Target, a glutaredoxin from the TACK group of archaea: MTEEEEKPEKFILFTTPGCPHCATMKEIFKEEIEQGIIEVVDASEGKGAELADKLGIKAVPELFAVIKGELRKCEVKQEGDNIAVYCDLKKDRKEG

Starting design, a 70-residue minibinder: MIYRIKVPPEKARMLGLSIFAMELKKRARREGITLEEAERMVREKGRRNGIPEENVEMFLEHLREDYARS

Predicted structure:
């Protein structure tokens, strides 16, 4: 039995207004957004822009996992008729 | 880590077109792809994926705006 608990608390989807790729991801993840599993953040203004800058986000949409209060970048890919989300879950080790 | 999400196949294919268009934008900067060529590539991918023309046009509009700012 694995004892590693690397489950995300939630995900953050960075978007901007008028972006059709962002709209596409919102539609794909509609249920997850409605359930609060994915939080949508506007990267073009306010606190969303500040967070995007801090994370080095250069293009949207981008998806991040929140794990123990830290944000880890995810990639969303099509795998056949499924969507796969790959996240960098290196265990938040800062030093060796 | 991988999270797999079950979606209707058409939504998965829509994401595939969206990703293709975003990656094409990056290649266009590197390879000097013209707007006409990029539009053709996106339309072809949309047809192969069975994407409604309405949705393809949405991506094309965004692509045109991006080119116009250059």
């Amino acid at each position: 039995m694995t004892e590693e608990e690397e489950k995300p608390e939630k995900f953050i989807l960075f978007t901007t207004p008028g972006c059709p790729h962002c709209a596409t991801m919102k539609e794909i993840f509609k249920e997850e957004i409605e359930q609060g599993i994915i939080e949508v953040v506007d990267a073009s203004e306010g606190k969303g822009a500040e967070l995007a800058d801090k994370l080095g986000i250069k293009a949207v949409p981008e998806l991040f996992a929140v794990i123990k209060g830290e944000l880890r970048k995810c990639e969303v890919k099509q795998e056949g008729d499924n969507i796969a989300v790959y996240c960098d879950l290196k265990k938040d080790r800062k030093e060796g | 880590m991988i999270y797999r999400i079950k979606v209707p196949p058409e939504k998965a294919r829509m994401l595939g077109l969206s990703i293709f268009a975003m990656e094409l934008k990056k290649r266009a900067r590197r390879e000097g792809i013209t707007l006409e060529e990029a539009e053709r590539m996106v339309r072809e991918k949309g047809r192969r994926n069975g994407i409604p023309e309405e949705n393809v046009e949405m991506f094309l509009e965004h692509l045109r705006e991006d080119y116009a700012r250059s």

The site has two parts. The binder's first strand pairs with the target strand running through Ile83, Val85 and Cys87, while its first and third helices lie against the target's Pro20, His21, Met25 and Ile28. All structures and outcomes here are computed, not measured. Changes are always to the binder, and three-letter residues are the target's unless I say otherwise. Each variant is built on the incumbent, the best design so far.

Here's my read on tyrosine 3 to arginine plus phenylalanine 59 to histidine: probably a loss in predicted affinity. The strand tyrosine packs on Pro8 and Phe11, and the third-helix phenylalanine on Pro20 and His21. The variant has no reliable pose, but I suspect more polar side chains suit these ring-lined patches poorly.

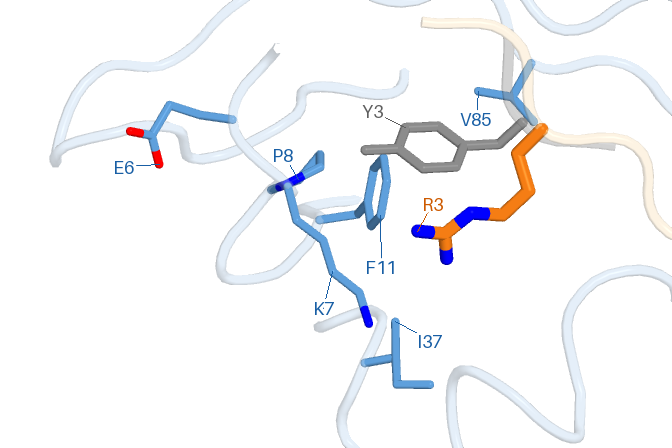
Tyrosine 3 to arginine near the target's Pro8, Phe11 and Val85, with the old side chain gray, the new one orange and target residues blue. These views use one predicted model apiece and draw its polar contacts as dashes; the text follows the consensus of the predictions, so the two can differ.

Versus the incumbent, the variant with valine 7 and arginine 13 both changed to asparagine is predicted to bind about equally well. Loop position 7 still rests on Ile83, and helix position 13 turns a faint touch on Gln78 into a hydrogen bond, with no evident payoff. Neither change is kept.

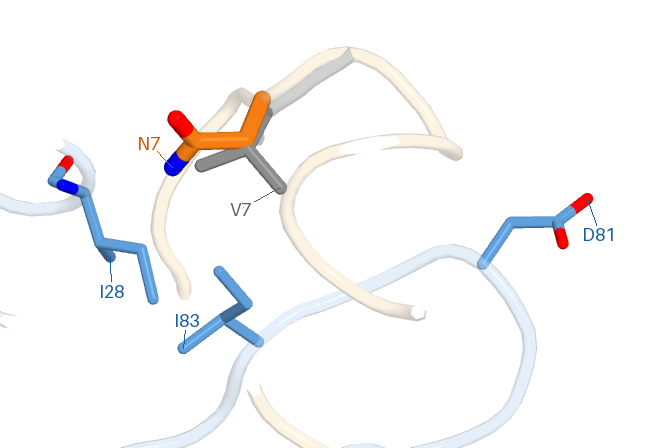
Valine 7 to asparagine beside the target's Ile28, Asp81 and Ile83.

If isoleucine 2 to methionine, lysine 6 to arginine and arginine 13 to lysine go ahead, the incumbent is predicted to be roughly matched, so it stays. Methionine keeps Tyr86 and adds Ala84. The other swaps preserve charge and still only graze Asn82 and Gln78.

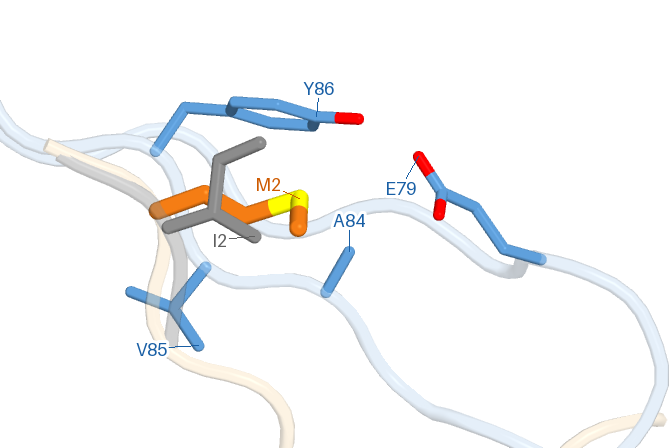
Isoleucine 2 to methionine beside the target's Ala84, Val85 and Tyr86.

If I had to sum up the prediction for isoleucine 2 to valine, valine 7 to alanine and threonine 34 to serine in a word, it'd be neutral. The smaller side chains at 2 and 7 still reach Tyr86 and Ile83, and loop position 34 has no lasting contact either way. The starting design stays.

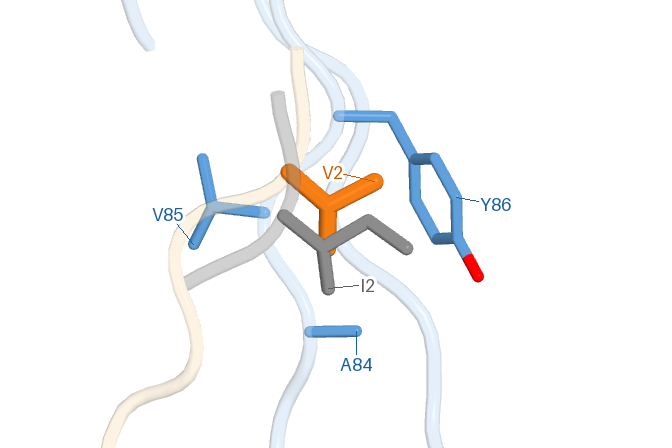
Valine 2 in place of isoleucine, near the target's Val85 and Tyr86.

My read on isoleucine 2 to threonine, leucine 15 to arginine and serine 18 to alanine: a large loss in predicted affinity. No dependable pose emerges. Leucine 15 sits against Met25, Ile28 and Ile83, a greasy place for a charge, so arginine is my main suspect. Alanine also removes the hydroxyl that bonds to His21.

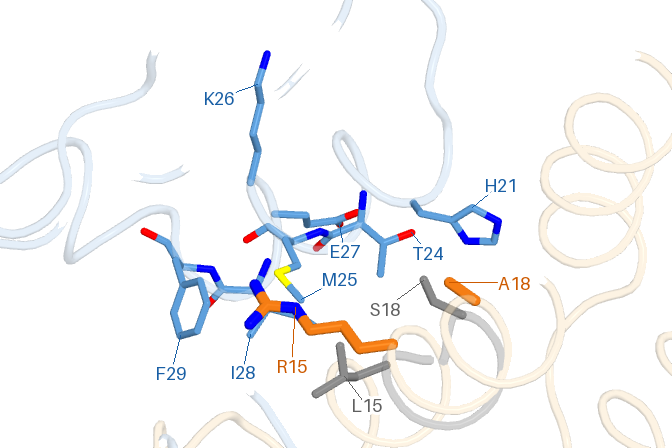
Leucine 15 to arginine and serine 18 to alanine, laid onto the earlier pose near the target's His21, Met25 and Ile28.

Against the incumbent, the variant with valine 7 to threonine, alanine 21 to leucine and phenylalanine 59 to tyrosine is predicted to be the weaker binder. The latter two add bulk near His21 and may crowd it, though with the pose uncertain I can't assign blame.

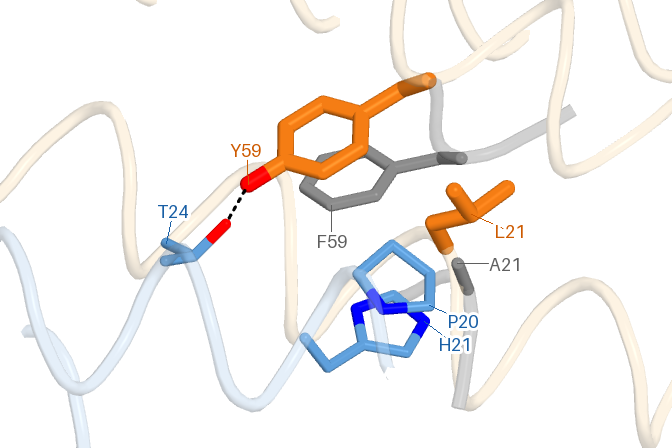
Phenylalanine 59 to tyrosine and alanine 21 to leucine near the target's Pro20, His21 and Thr24.

With methionine 1 to serine and lysine 11 to leucine, the incumbent is predicted to be outperformed by a wide margin. Serine gives up Pro8 but keeps Leu89 and the backbone bond to Cys87. On the first helix, leucine packs against Glu27 and Ile28, which lysine only brushed. That added hydrophobic cover is a plausible cause, though the changes aren't separated. Both carry forward.

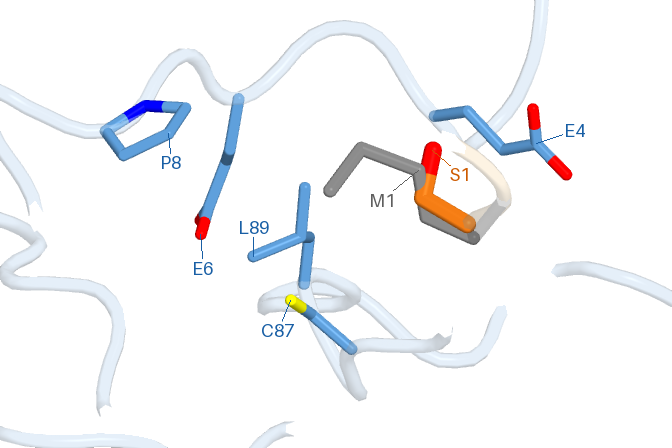
Methionine 1 to serine near the target's Pro8, Cys87 and Leu89.

In a word, the prediction for isoleucine 5 to alanine plus leucine 11 to tyrosine is worse, and by a lot. Alanine keeps the strand's backbone bond to Ile83 but loses Phe29, and the binder's Leu15 shifts off Met25. Tyrosine retains Glu27 and Ile28, so I lean toward blaming the shortened side chain at 5.

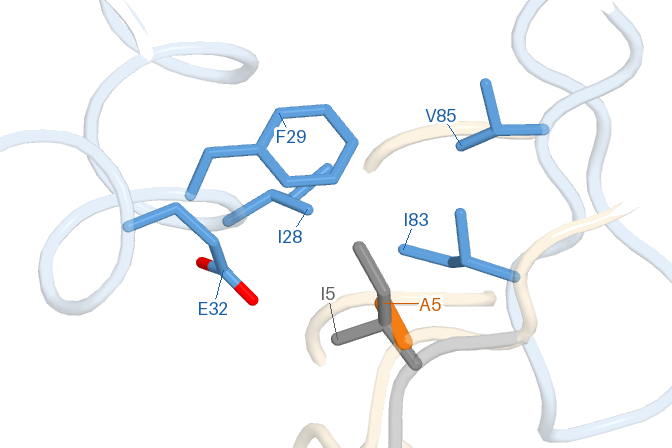
Isoleucine 5 to alanine near the target's Phe29 and Ile83.

Here's how I read phenylalanine 59 and histidine 62 both to leucine: a steep drop in predicted affinity, with no trustworthy pose. Both rings pack on Pro20, and the phenylalanine also on His21. Flat rings fit well against proline and histidine, which branched leucines may not manage.

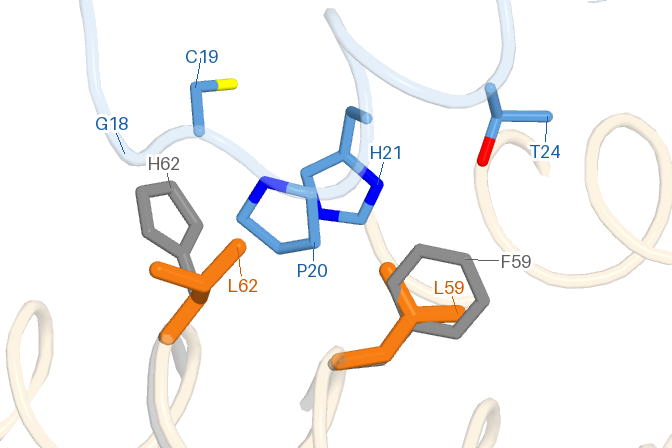
Histidine 62 and phenylalanine 59 to leucine, laid onto the earlier pose near the target's Pro20 and His21.

Versus the incumbent, the variant with isoleucine 5 to lysine and arginine 13 to glutamine is predicted to be the stronger binder. Lysine keeps Phe29 and the backbone pairing, then adds salt bridges to Glu31 and Glu32 and a hydrogen bond to the Ile28 backbone. Its hydrocarbon stem seems to do isoleucine's job while its charged tip reaches the acids. Glutamine gives up a salt bridge to Asp81, making lysine the likelier contributor. Both carry forward.

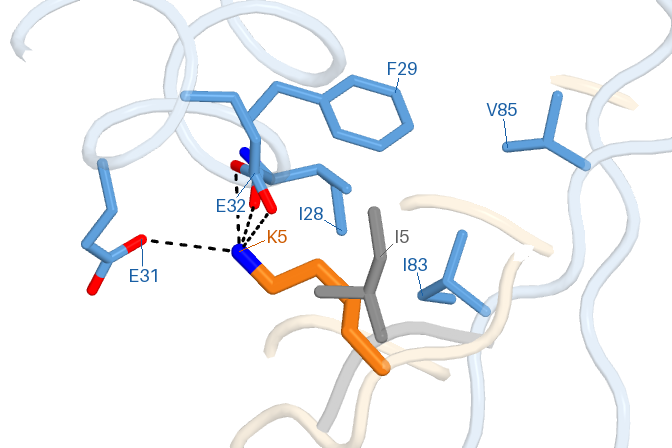
Isoleucine 5 to lysine among the target's Ile28, Phe29, Glu31 and Glu32.

If serine 18 to leucine and phenylalanine 59 to methionine go ahead, the incumbent is expected to remain much the better binder. Leucine trades the His21 hydrogen bond for packing on His21, Thr24 and Met25, while methionine loses Pro20 and hardly reaches His21. The binder's Lys5 also loses Ile28, Phe29 and Glu31, suggesting the disturbance spreads.

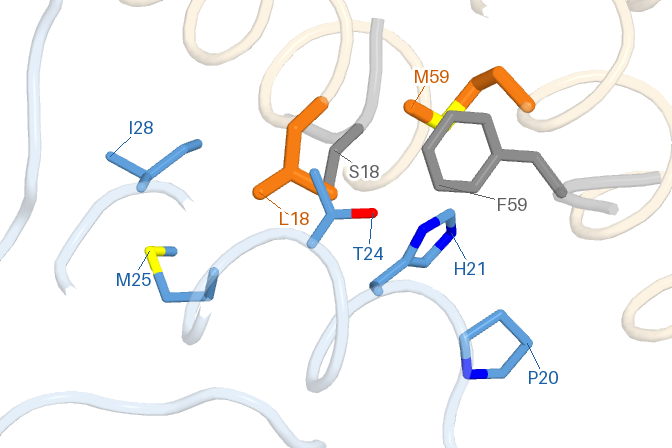
Serine 18 to leucine and phenylalanine 59 to methionine near the target's Pro20, His21, Thr24 and Met25.

My one-word summary of the prediction for leucine 15 to glycine, alanine 21 to threonine and histidine 62 to serine is better. Glycine surrenders packing on Ile28 and Ile83, but threonine now packs on His21, and serine hydrogen-bonds to it while keeping Pro20. The binder's Ser18 gains a backbone bond to His21 and contact with Thr24. Perhaps less bulk lets the helix settle closer. All three carry forward.

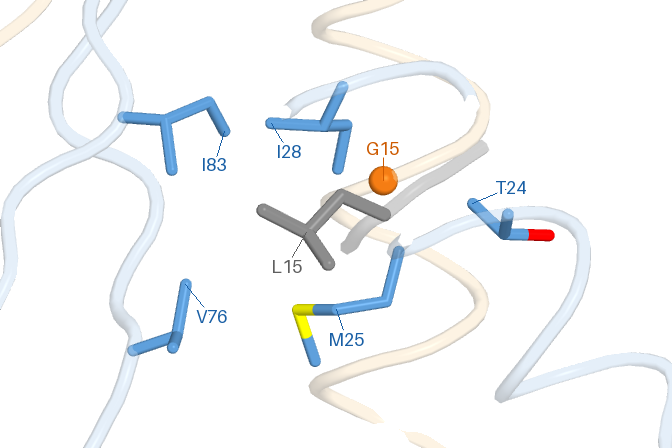
Leucine 15 to glycine near the target's Thr24, Ile28 and Ile83.

My read on serine 1 to threonine plus lysine 5 to histidine: a large loss in computed affinity. Histidine keeps Phe29 and hydrogen-bonds to Ile28 and Glu32, but both salt bridges vanish, as might be expected of a shorter, mostly neutral side chain. Threonine picks up Glu5, Cys87 and Leu89, while the binder's Ile2 loses Pro8 and its pairing with Val85.

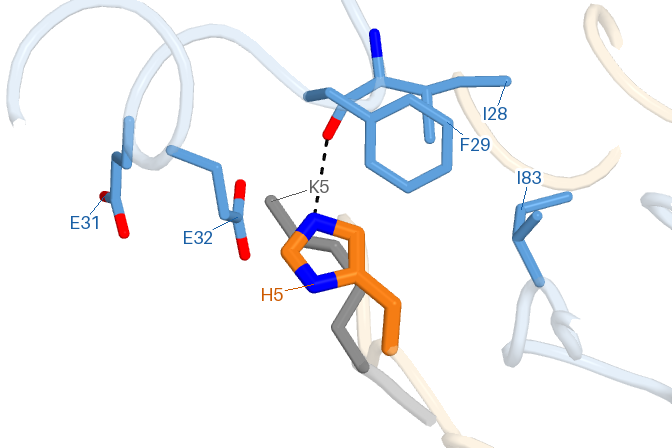
Lysine 5 to histidine near the target's Phe29, Glu31 and Glu32.

Next to the incumbent, the variant with tyrosine 3 and arginine 4 to glutamate and serine 62 to histidine is predicted to bind more weakly. Position 3 loses its side-chain contacts with Glu32 and Val85, and position 4 swaps a salt bridge with Glu79 for a like charge beside it. Histidine 62 packs on His21 without the hydrogen bond. Repulsion from this acidic surface probably contributes.

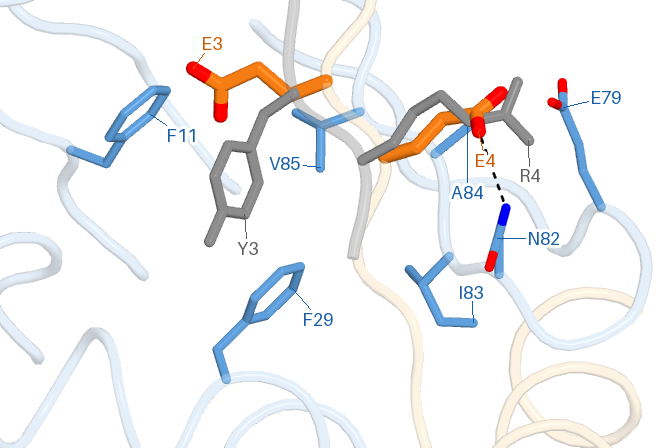
Tyrosine 3 and arginine 4 to glutamate near the target's Glu79, Asn82 and Val85.

Should lysine 6 and proline 9 become leucine and isoleucine 19 become valine, the incumbent is predicted to stay far ahead. Both leucines still touch Asp81, but position 6 loses its backbone bond to Asn82, and valine falls short of the isoleucine's packing on Val76 and Lys77. These losses don't fully explain so large a drop; proline may also help shape the start of the helix.

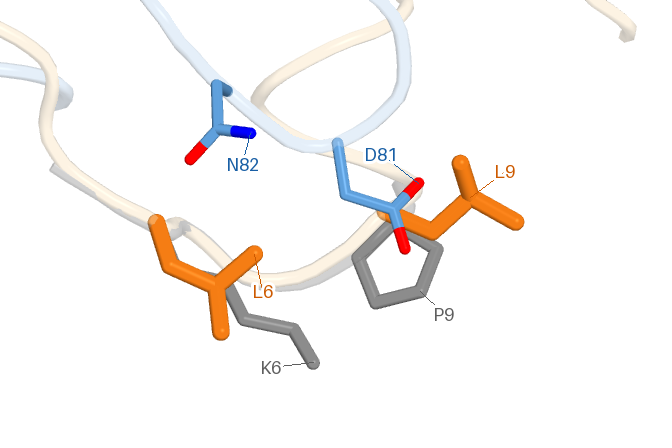
Lysine 6 and proline 9 to leucine beside the target's Asp81 and Asn82.

In a word, tyrosine 3 to phenylalanine plus lysine 6 to arginine is predicted to be neutral. Phenylalanine loses the hydrogen bond to Glu32 but packs on Phe11, Phe29 and Val85, apparently a fair trade. Arginine only skims Asp81 and Asn82. The incumbent stays.

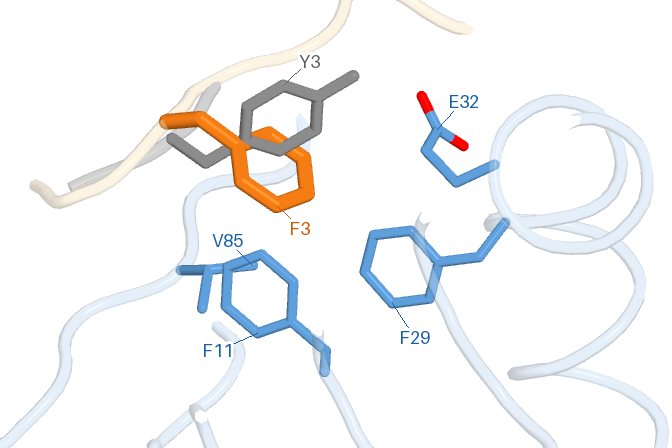
Tyrosine 3 to phenylalanine among the target's Phe11, Phe29, Glu32 and Val85.

Here's my read on serine 1 to methionine plus lysine 5 to alanine: a large loss in predicted affinity. Alanine touches Phe29 but cannot reach Glu31 or Glu32. Methionine gains Pro8, Phe11 and Cys87, while the binder's Ile2 again loses Pro8 and Val85, so either end of the strand could be responsible.

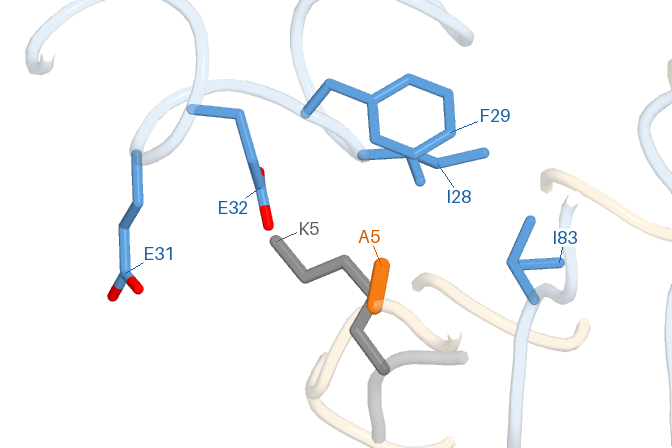
Lysine 5 to alanine near the target's Phe29, Glu31 and Glu32.

The best design overall, predicted to bind far better than the start, carries binder residues Ser1, Lys5, Leu11, Gln13, Gly15, Thr21 and Ser62: SIYRKKVPPELAQMGGLSIFTMELKKRARREGITLEEAERMVREKGRRNGIPEENVEMFLESLREDYARS

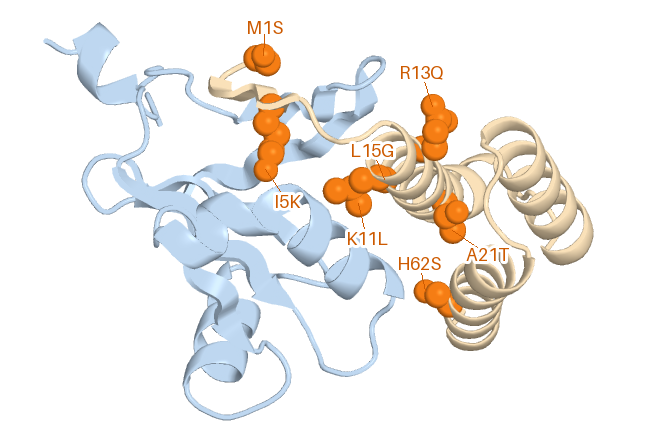
The final complex, with the target pale blue, the binder pale orange and the side chains that differ from the start as orange spheres.

So what does this target want? The predictions favor a strand paired along Asp81, Ile83 and Val85, with a small residue at binder position 1, a hydrophobic one at 2 and an aromatic ring at 3. They favor arginine at 4 for Glu79 and lysine at 5, long enough to cross Phe29 and reach Glu31 and Glu32.

On the helices, they favor leucine at 11 against Ile28, with proline at 9 and isoleucine at 19 left in place. Around Pro20 and His21, they favor phenylalanine at 59 and small hydroxyl side chains at 18, 21 and 62. Positions 7 and 13 look tolerant, and 15 can be as small as glycine.

I'd avoid acids on the strand, a short side chain at 5, arginine at 15, bulk at 18 and replacing the phenylalanine at 59. Every variant combines changes, so each of these preferences is an inference.